Reshaping a nanobody against a virion structural protein

The starting design is a 123-residue nanobody that sits across strands and adjoining loops of a virion structural protein from Salacisavirus pssm2. All structures and outcomes here are computed predictions, and none comes from an experiment.

Target sequence: MQAVFTTNITIYTGTDFAQTFVLEDTQSNSVMNLNDYTGCAQLKRFESSTKTADFAISFASDRNTGRLSIEMLESVTSTLKPGKYFYDLLLNSPNGTTTRVVEGVALVKKSVTRL

Starting nanobody: QVQLVESGGGLVQAGGSLRLSCAASESTSSFYAVGWFRQAPGPEREFVATIFYILGTKYYRNSVKGRFTISRDNAKNTVYLQMNNMKPEDTAVYYCAAARRYAGEGEEDFDYWGQGTQVTVSS

Predicted structure:
Amino acid sequence: MQAVFTTNITIYTGTDFAQTFVLEDTQSNSVMNLNDYTGCAQLKRFESSTKTADFAISFASDRNTGRLSIEMLESVTSTLKPGKYFYDLLLNSPNGTTTRVVEGVALVKKSVTRL
Amino acid sequence: QVQLVESGGGLVQAGGSLRLSCAASESTSSFYAVGWFRQAPGPEREFVATIFYILGTKYYRNSVKGRFTISRDNAKNTVYLQMNNMKPEDTAVYYCAAARRYAGEGEEDFDYWGQGTQVTVSS
């Protein structure tokens, strides 16, 4: 059984964003084997906004390490309005089970430096 | 219109080397990943290698690990596949592919494709 990992993230508009997670099996206290998993992660306005953005998901090359990342290109983060957002990450197992493995608040801030 | 143009294919003897190039019409920073697939005679393309933009992660098909190296030059908007110690089973049409919405290693994760370049390894 996979426990949901709650953590908050910060996204600076106009920058590339990546956040890596290490997922563990709560029964064995070992890292999760992510072979043949797929995933989906979305960002949604915390208030009544209907806007969303998708994260891309990348898995570590060794799927036995439990490592995966959510990523967002600068071209997408540049479109975000600063504020508080909610996000989660769902995994689909090779057997068809979908579970939420990460969730939290995403704080979107305007970058000080402009390039 | 995103365009990917492969080059560097050709005929090589077993044990030899080739370097493939994939030139993109946009900055490679506009894609989550760029990768290489290949198709020998048969129904499906098979994954070869992928390089992810933000974290720089590289992923390889097991049969090419240690022999092939994927790299990129962002200034030239180009991704390379260095193929060393080539074997007859590496003979295929090699395709460059780019992912803009998702990053993975499956064919369906890639949104843009080049026209392919033939690589032939003679015994």

Numbering runs sequentially along each chain, without an antibody scheme. In CDR1, Tyr32 lies against target Ala56, Glu71, Met72 and Leu73, hydrogen-bonding to the Leu73 backbone. From CDR2, Tyr53 and Ile54 meet target Asp16 and Leu73, while Phe52, Leu55 and Tyr59 rest on target Ser58, Ala18 and Ser61, respectively. In CDR3, Glu105 pairs with target Arg63. Each mutant is compared with its parent, the best design so far.

After S29R, F52R and E105D, does the nanobody bind more or less avidly? More avidly, the prediction says. Arg29 gains a salt bridge to target Glu74, and Arg52 keeps the contact with target Ser58 while pairing with Glu71. The shorter Asp105 loses target Arg63. Positive charges near these acidic residues plausibly outweigh that loss, and all three replacements enter the parent.

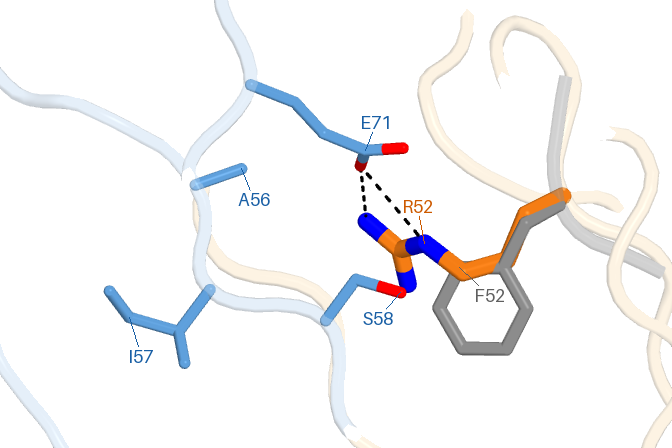
F52R beside target Ala56, Ile57, Ser58 and Glu71, with the old side chain gray, the new one orange and the target blue. Each close-up shows one of several predicted models, with close polar atoms joined by dashes; only those that persist from model to model count as bonds in the text.

What do R52W, Y53S and R100G do to complex formation? It is predicted to be strongly disfavoured. Trp52 covers target Ala56 to Ser58 but cannot form the salt bridge to Glu71. Ser53 gives up target Asp16 and Leu73, and Gly100 loses a faint CDR3 contact. A new bridge from Arg29 to target Asp16 apparently cannot compensate.

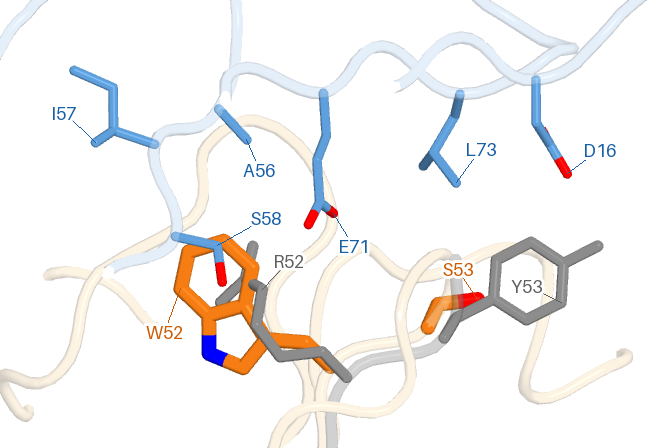
R52W and Y53S with target Asp16, Ala56 to Ser58, Glu71 and Leu73.

Does the T57D mutant bind less well than the parent? No, about as well in the prediction, and the parent stays. This CDR2 position only grazes target Ser61, and aspartate loses that touch. Meanwhile Arg52 trades target Ser58 and Glu71 for the Phe59 backbone, hinting that it has more than one useful placement.

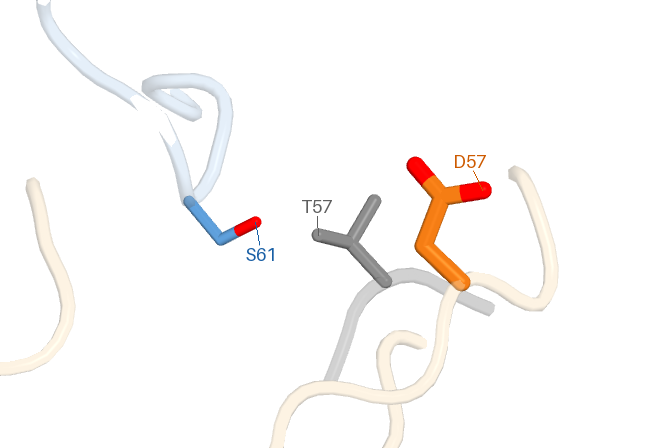
T57D near target Ser61.

Does R52Y compromise binding? Yes, severely, as modelled. Tyr52 still lies on target Ser58, but the salt bridge to Glu71 disappears and binder Tyr59 leaves target Phe59. This single replacement suggests that a ring cannot stand in for arginine's charge and flexible reach.

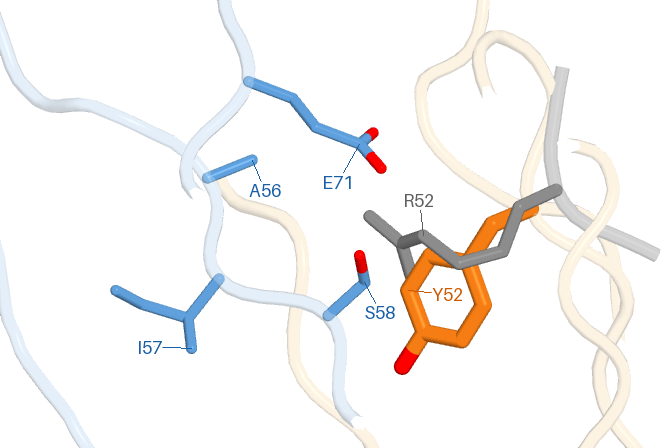
R52Y beside target Ala56 to Ser58 and Glu71.

How does the mutant with S30D, F31M and L55R compare? It probably falls far short, with no reliable placement predicted. In the parent, the two CDR1 residues only brush target Leu73, while Leu55 rests on Ala18. A long, charged side chain may suit that small nonpolar contact poorly, but the cause is unresolved.

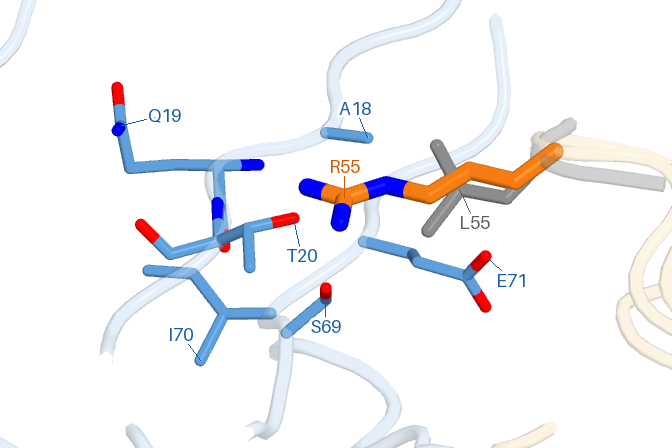
L55R, laid onto the parent's pose, near target Ala18 to Thr20 and Ser69 to Glu71.

With Y102H in CDR3, is binding more or less avid? More avid, by prediction, so His102 is carried forward. Tyr102 lies against target Asp54, whereas the smaller histidine just grazes Ala56. The contacts do not explain the gain.

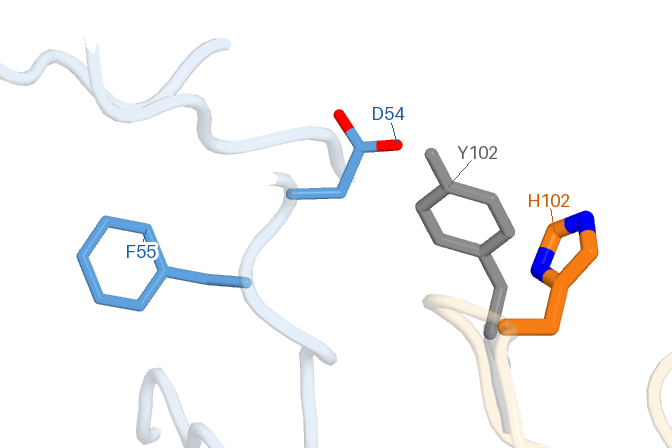
Y102H near target Asp54 and Phe55.

How should Y32N, L55S and H102Y affect complex formation? It is predicted to be heavily disfavoured, and no dependable pose emerges. Small polar residues replace the ring spanning target Ala56 and Glu71 to Leu73 and the leucine on Ala18. Lost packing is a likely cause, though the previous gain is also undone.

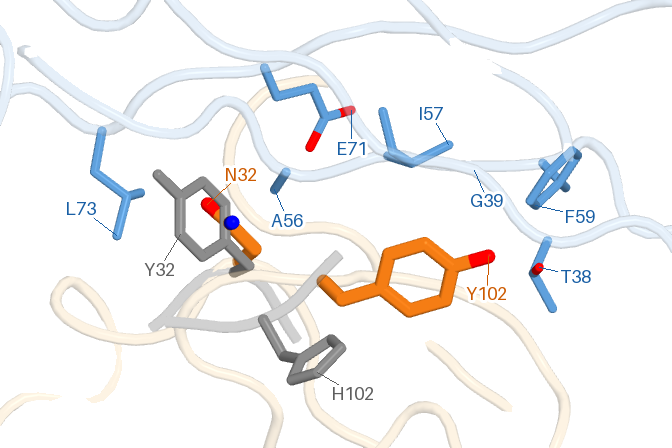
Y32N and H102Y with target Thr38, Gly39, Ala56, Ile57, Phe59, Glu71 and Leu73.

Does a mutant carrying R52K, Y53D and L55M bind less well? Yes, far less well in the prediction, which leaves its position uncertain. Lysine keeps the charge but offers fewer hydrogen-bond donors than arginine, Asp53 could repel target Asp16, and methionine alters the contact with target Ala18. Their effects cannot be separated.

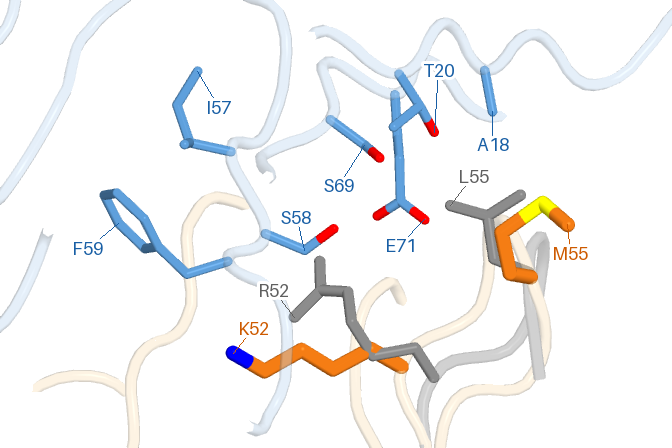
L55M and R52K, laid onto the parent's pose, near target Ala18, Thr20, Ile57 to Phe59, Ser69 and Glu71.

Do F31Q, Y53R and A103V compromise binding? Yes, they are predicted to weaken it. Arg53 pairs with target Asp16 but loses the tyrosine's packing on Leu73, and Asp105 loses a salt bridge it makes to target Arg63 in the parent. Gln31 and Val103 touch the target only lightly, like their predecessors. A new ion pair does not guarantee a net gain.

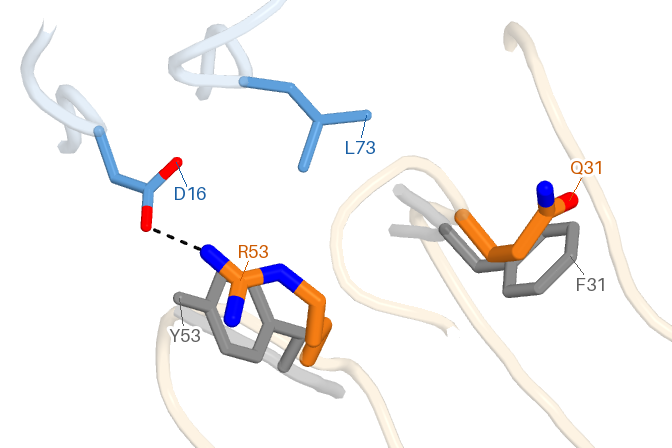
Y53R and F31Q near target Asp16 and Leu73.

How does the combination of Y53F, K58T and D109Y measure up? It probably outperforms the parent, and it takes over that role. In CDR3, Asp109 has no lasting contact, but Tyr109 lies on target Phe59 and hydrogen-bonds to Arg63. Phe53 and Thr58 lose their predecessors' contacts. The pose shifts, and Arg52 leaves target Glu71 to hydrogen-bond with Ser58 and the Phe59 backbone. In this pose, His102 and Ala103 bond to the backbone of the target strand containing Ile57.

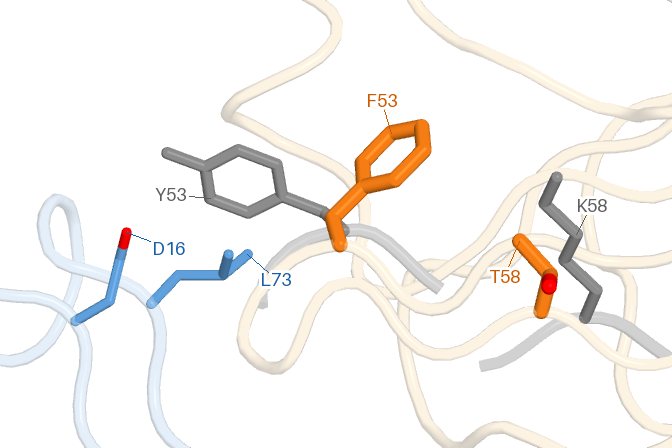
Y53F and K58T, with target Asp16 and Leu73.

After R52W, H102Y and A103V, is binding more or less avid? Much less avid, the prediction indicates. Trp52 loses both of arginine's hydrogen bonds, and Tyr102 bonds to the backbone of target Gly39 instead of Ile57. Val103 keeps the backbone bonds to target Ile57 and Phe59, so suspicion falls mainly on the two larger rings.

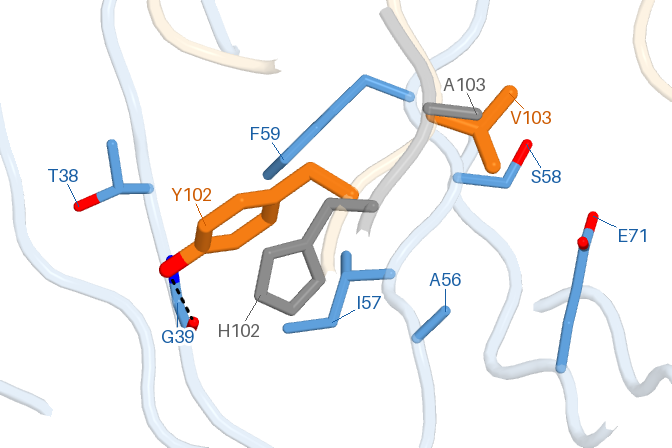
H102Y and A103V with target Thr38, Gly39, Ala56 to Phe59 and Glu71.

What does Y109G do to complex formation? It is predicted to be disfavoured. Glycine has nothing to offer target Phe59 or Arg63. The pose shifts and Arg52 returns to target Glu71, suggesting that the tyrosine helps hold the parent's arrangement.

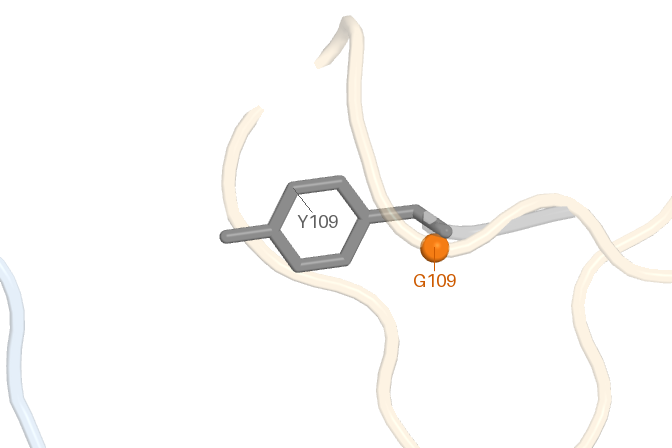
Y109G, with the parent laid onto the mutant's pose and no target residue close enough to draw.

Does the mutant with R101G, A103L and D105P bind less well? Yes, much less well, as computed. Leu103 still touches target Ser58 but loses both backbone bonds, and Pro105 loses aspartate's hydrogen bond to target Ser61. Gly101 retains only a faint contact, and His102 comes away from target Ala56 and Ile57. Together these replacements probably distort CDR3.

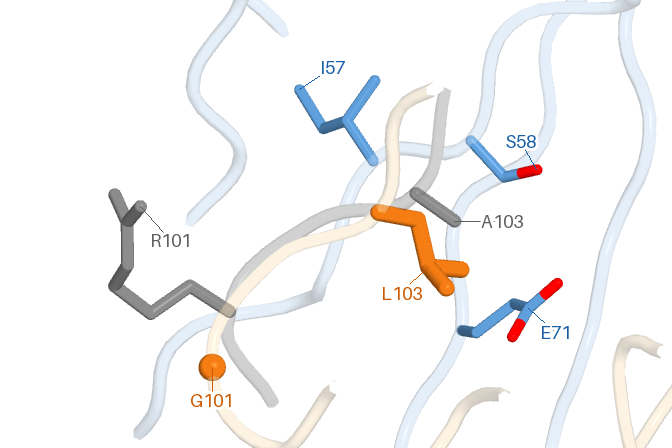
A103L and R101G near target Ile57, Ser58 and Glu71.

Do S30A, F31L and D105W compromise binding? Yes, the predicted loss is large. Ala30 and Leu31 skim target Leu73 as before. Trp105, however, loses target Ser61, and Ala103 loses its backbone bond to target Phe59, so the bulky tryptophan is the likeliest source of disruption.

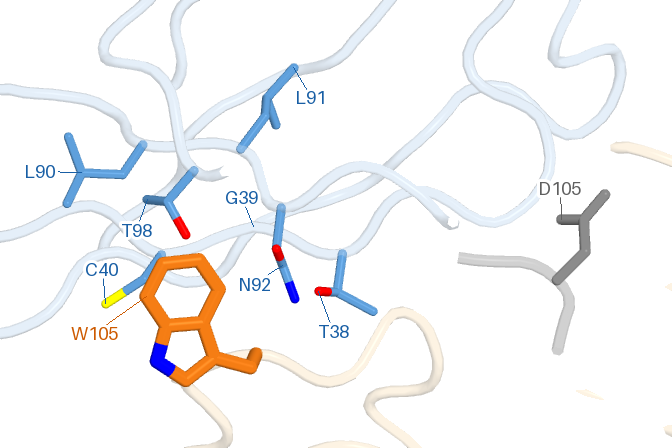
D105W, with the parent laid onto the mutant's pose, near target Thr38 to Cys40, Leu90 to Asn92 and Thr98.

How does R29K compare with the parent? It probably matches it, and Arg29 stays. The arginine pairs with target Asp16, while lysine merely brushes Leu73. That salt bridge seems dispensable, at least while the positive charge remains.

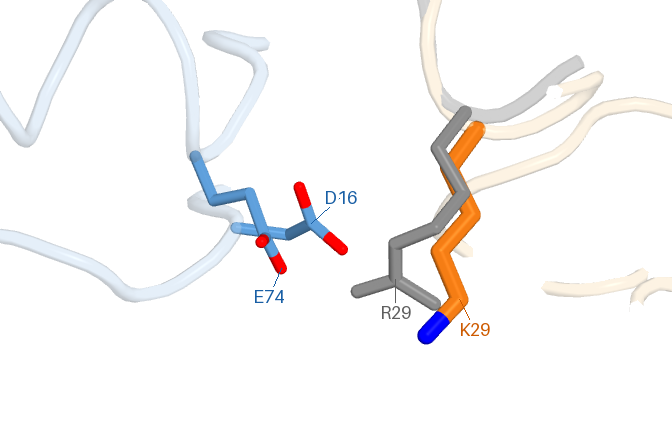
R29K near target Asp16 and Glu74.

After Y109D, does the nanobody bind more or less avidly? Less avidly, in the model. The restored aspartate holds neither target Phe59 nor Arg63, despite a charge complementary to the latter. Together with the glycine mutant, this isolates Tyr109 as a contributor.

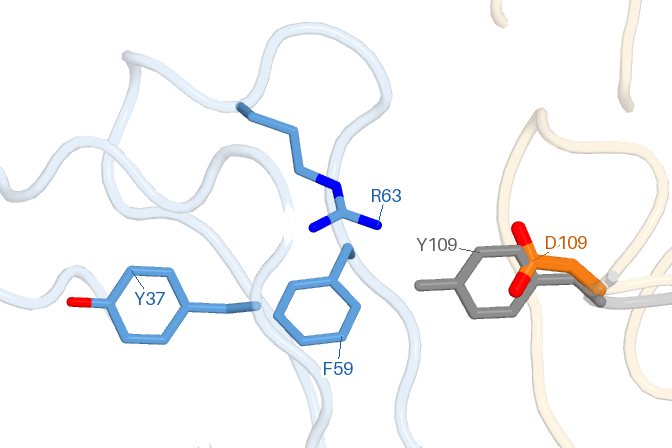
Y109D beside target Tyr37, Phe59 and Arg63.

How do R52F, H102Y and Y109D affect complex formation? It is predicted to be strongly disfavoured. Phe52 touches target Ser58 without hydrogen bonds, Tyr102 loses the bond to the target Ile57 backbone, and Asp109 makes no lasting contact. Ala103 also loses its backbone pairing, which new contacts from binder Tyr59 apparently cannot offset.

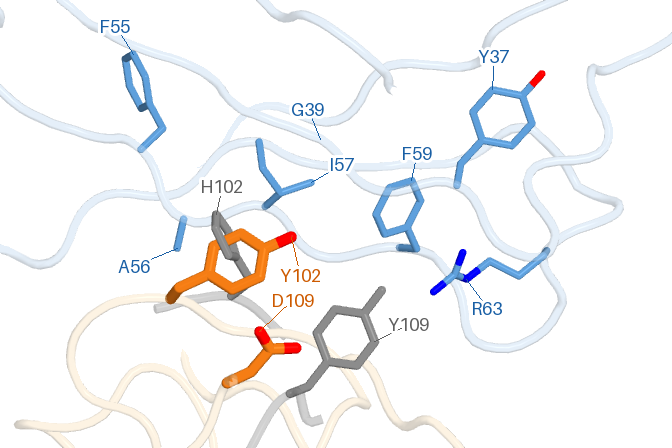
H102Y and Y109D with target Tyr37, Gly39, Phe55 to Ile57, Phe59 and Arg63.

The best design carries S29R, F52R, Y53F, K58T, Y102H, E105D and D109Y. It is predicted to bind far better than the start, through a confidently modelled interface.

Final nanobody: QVQLVESGGGLVQAGGSLRLSCAASESTRSFYAVGWFRQAPGPEREFVATIRFILGTTYYRNSVKGRFTISRDNAKNTVYLQMNNMKPEDTAVYYCAAARRHAGDGEEYFDYWGQGTQVTVSS

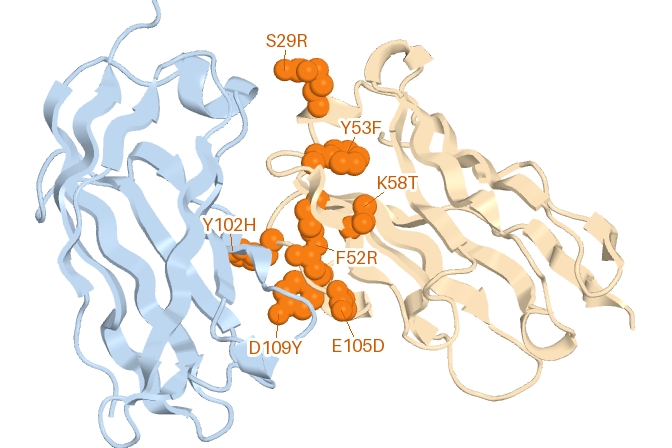
The final complex, with the target pale blue, the nanobody pale orange and side chains that differ from the start as orange spheres.

The predictions favour a binder that hydrogen-bonds along the target strand from Ala56 to Phe59. Single replacements support arginine at binder position 52, histidine at 102 and tyrosine at 109, where a ring meets target Phe59 and a hydrogen bond reaches Arg63. Less directly, they favour small Ala103 pairing with the target backbone and short, polar Asp105 beside target Ser61. Binder Tyr32, Ile54 and Leu55 supply packing around target Leu73 and Ala18, while binder Tyr59 covers target Ala60 and Ser61. Arginine or lysine serves at 29. The predictions discourage aromatic rings at 52, tyrosine at 102, glycine or aspartate at 109 and, more tentatively, shrinking Tyr32 or putting proline or tryptophan at 105.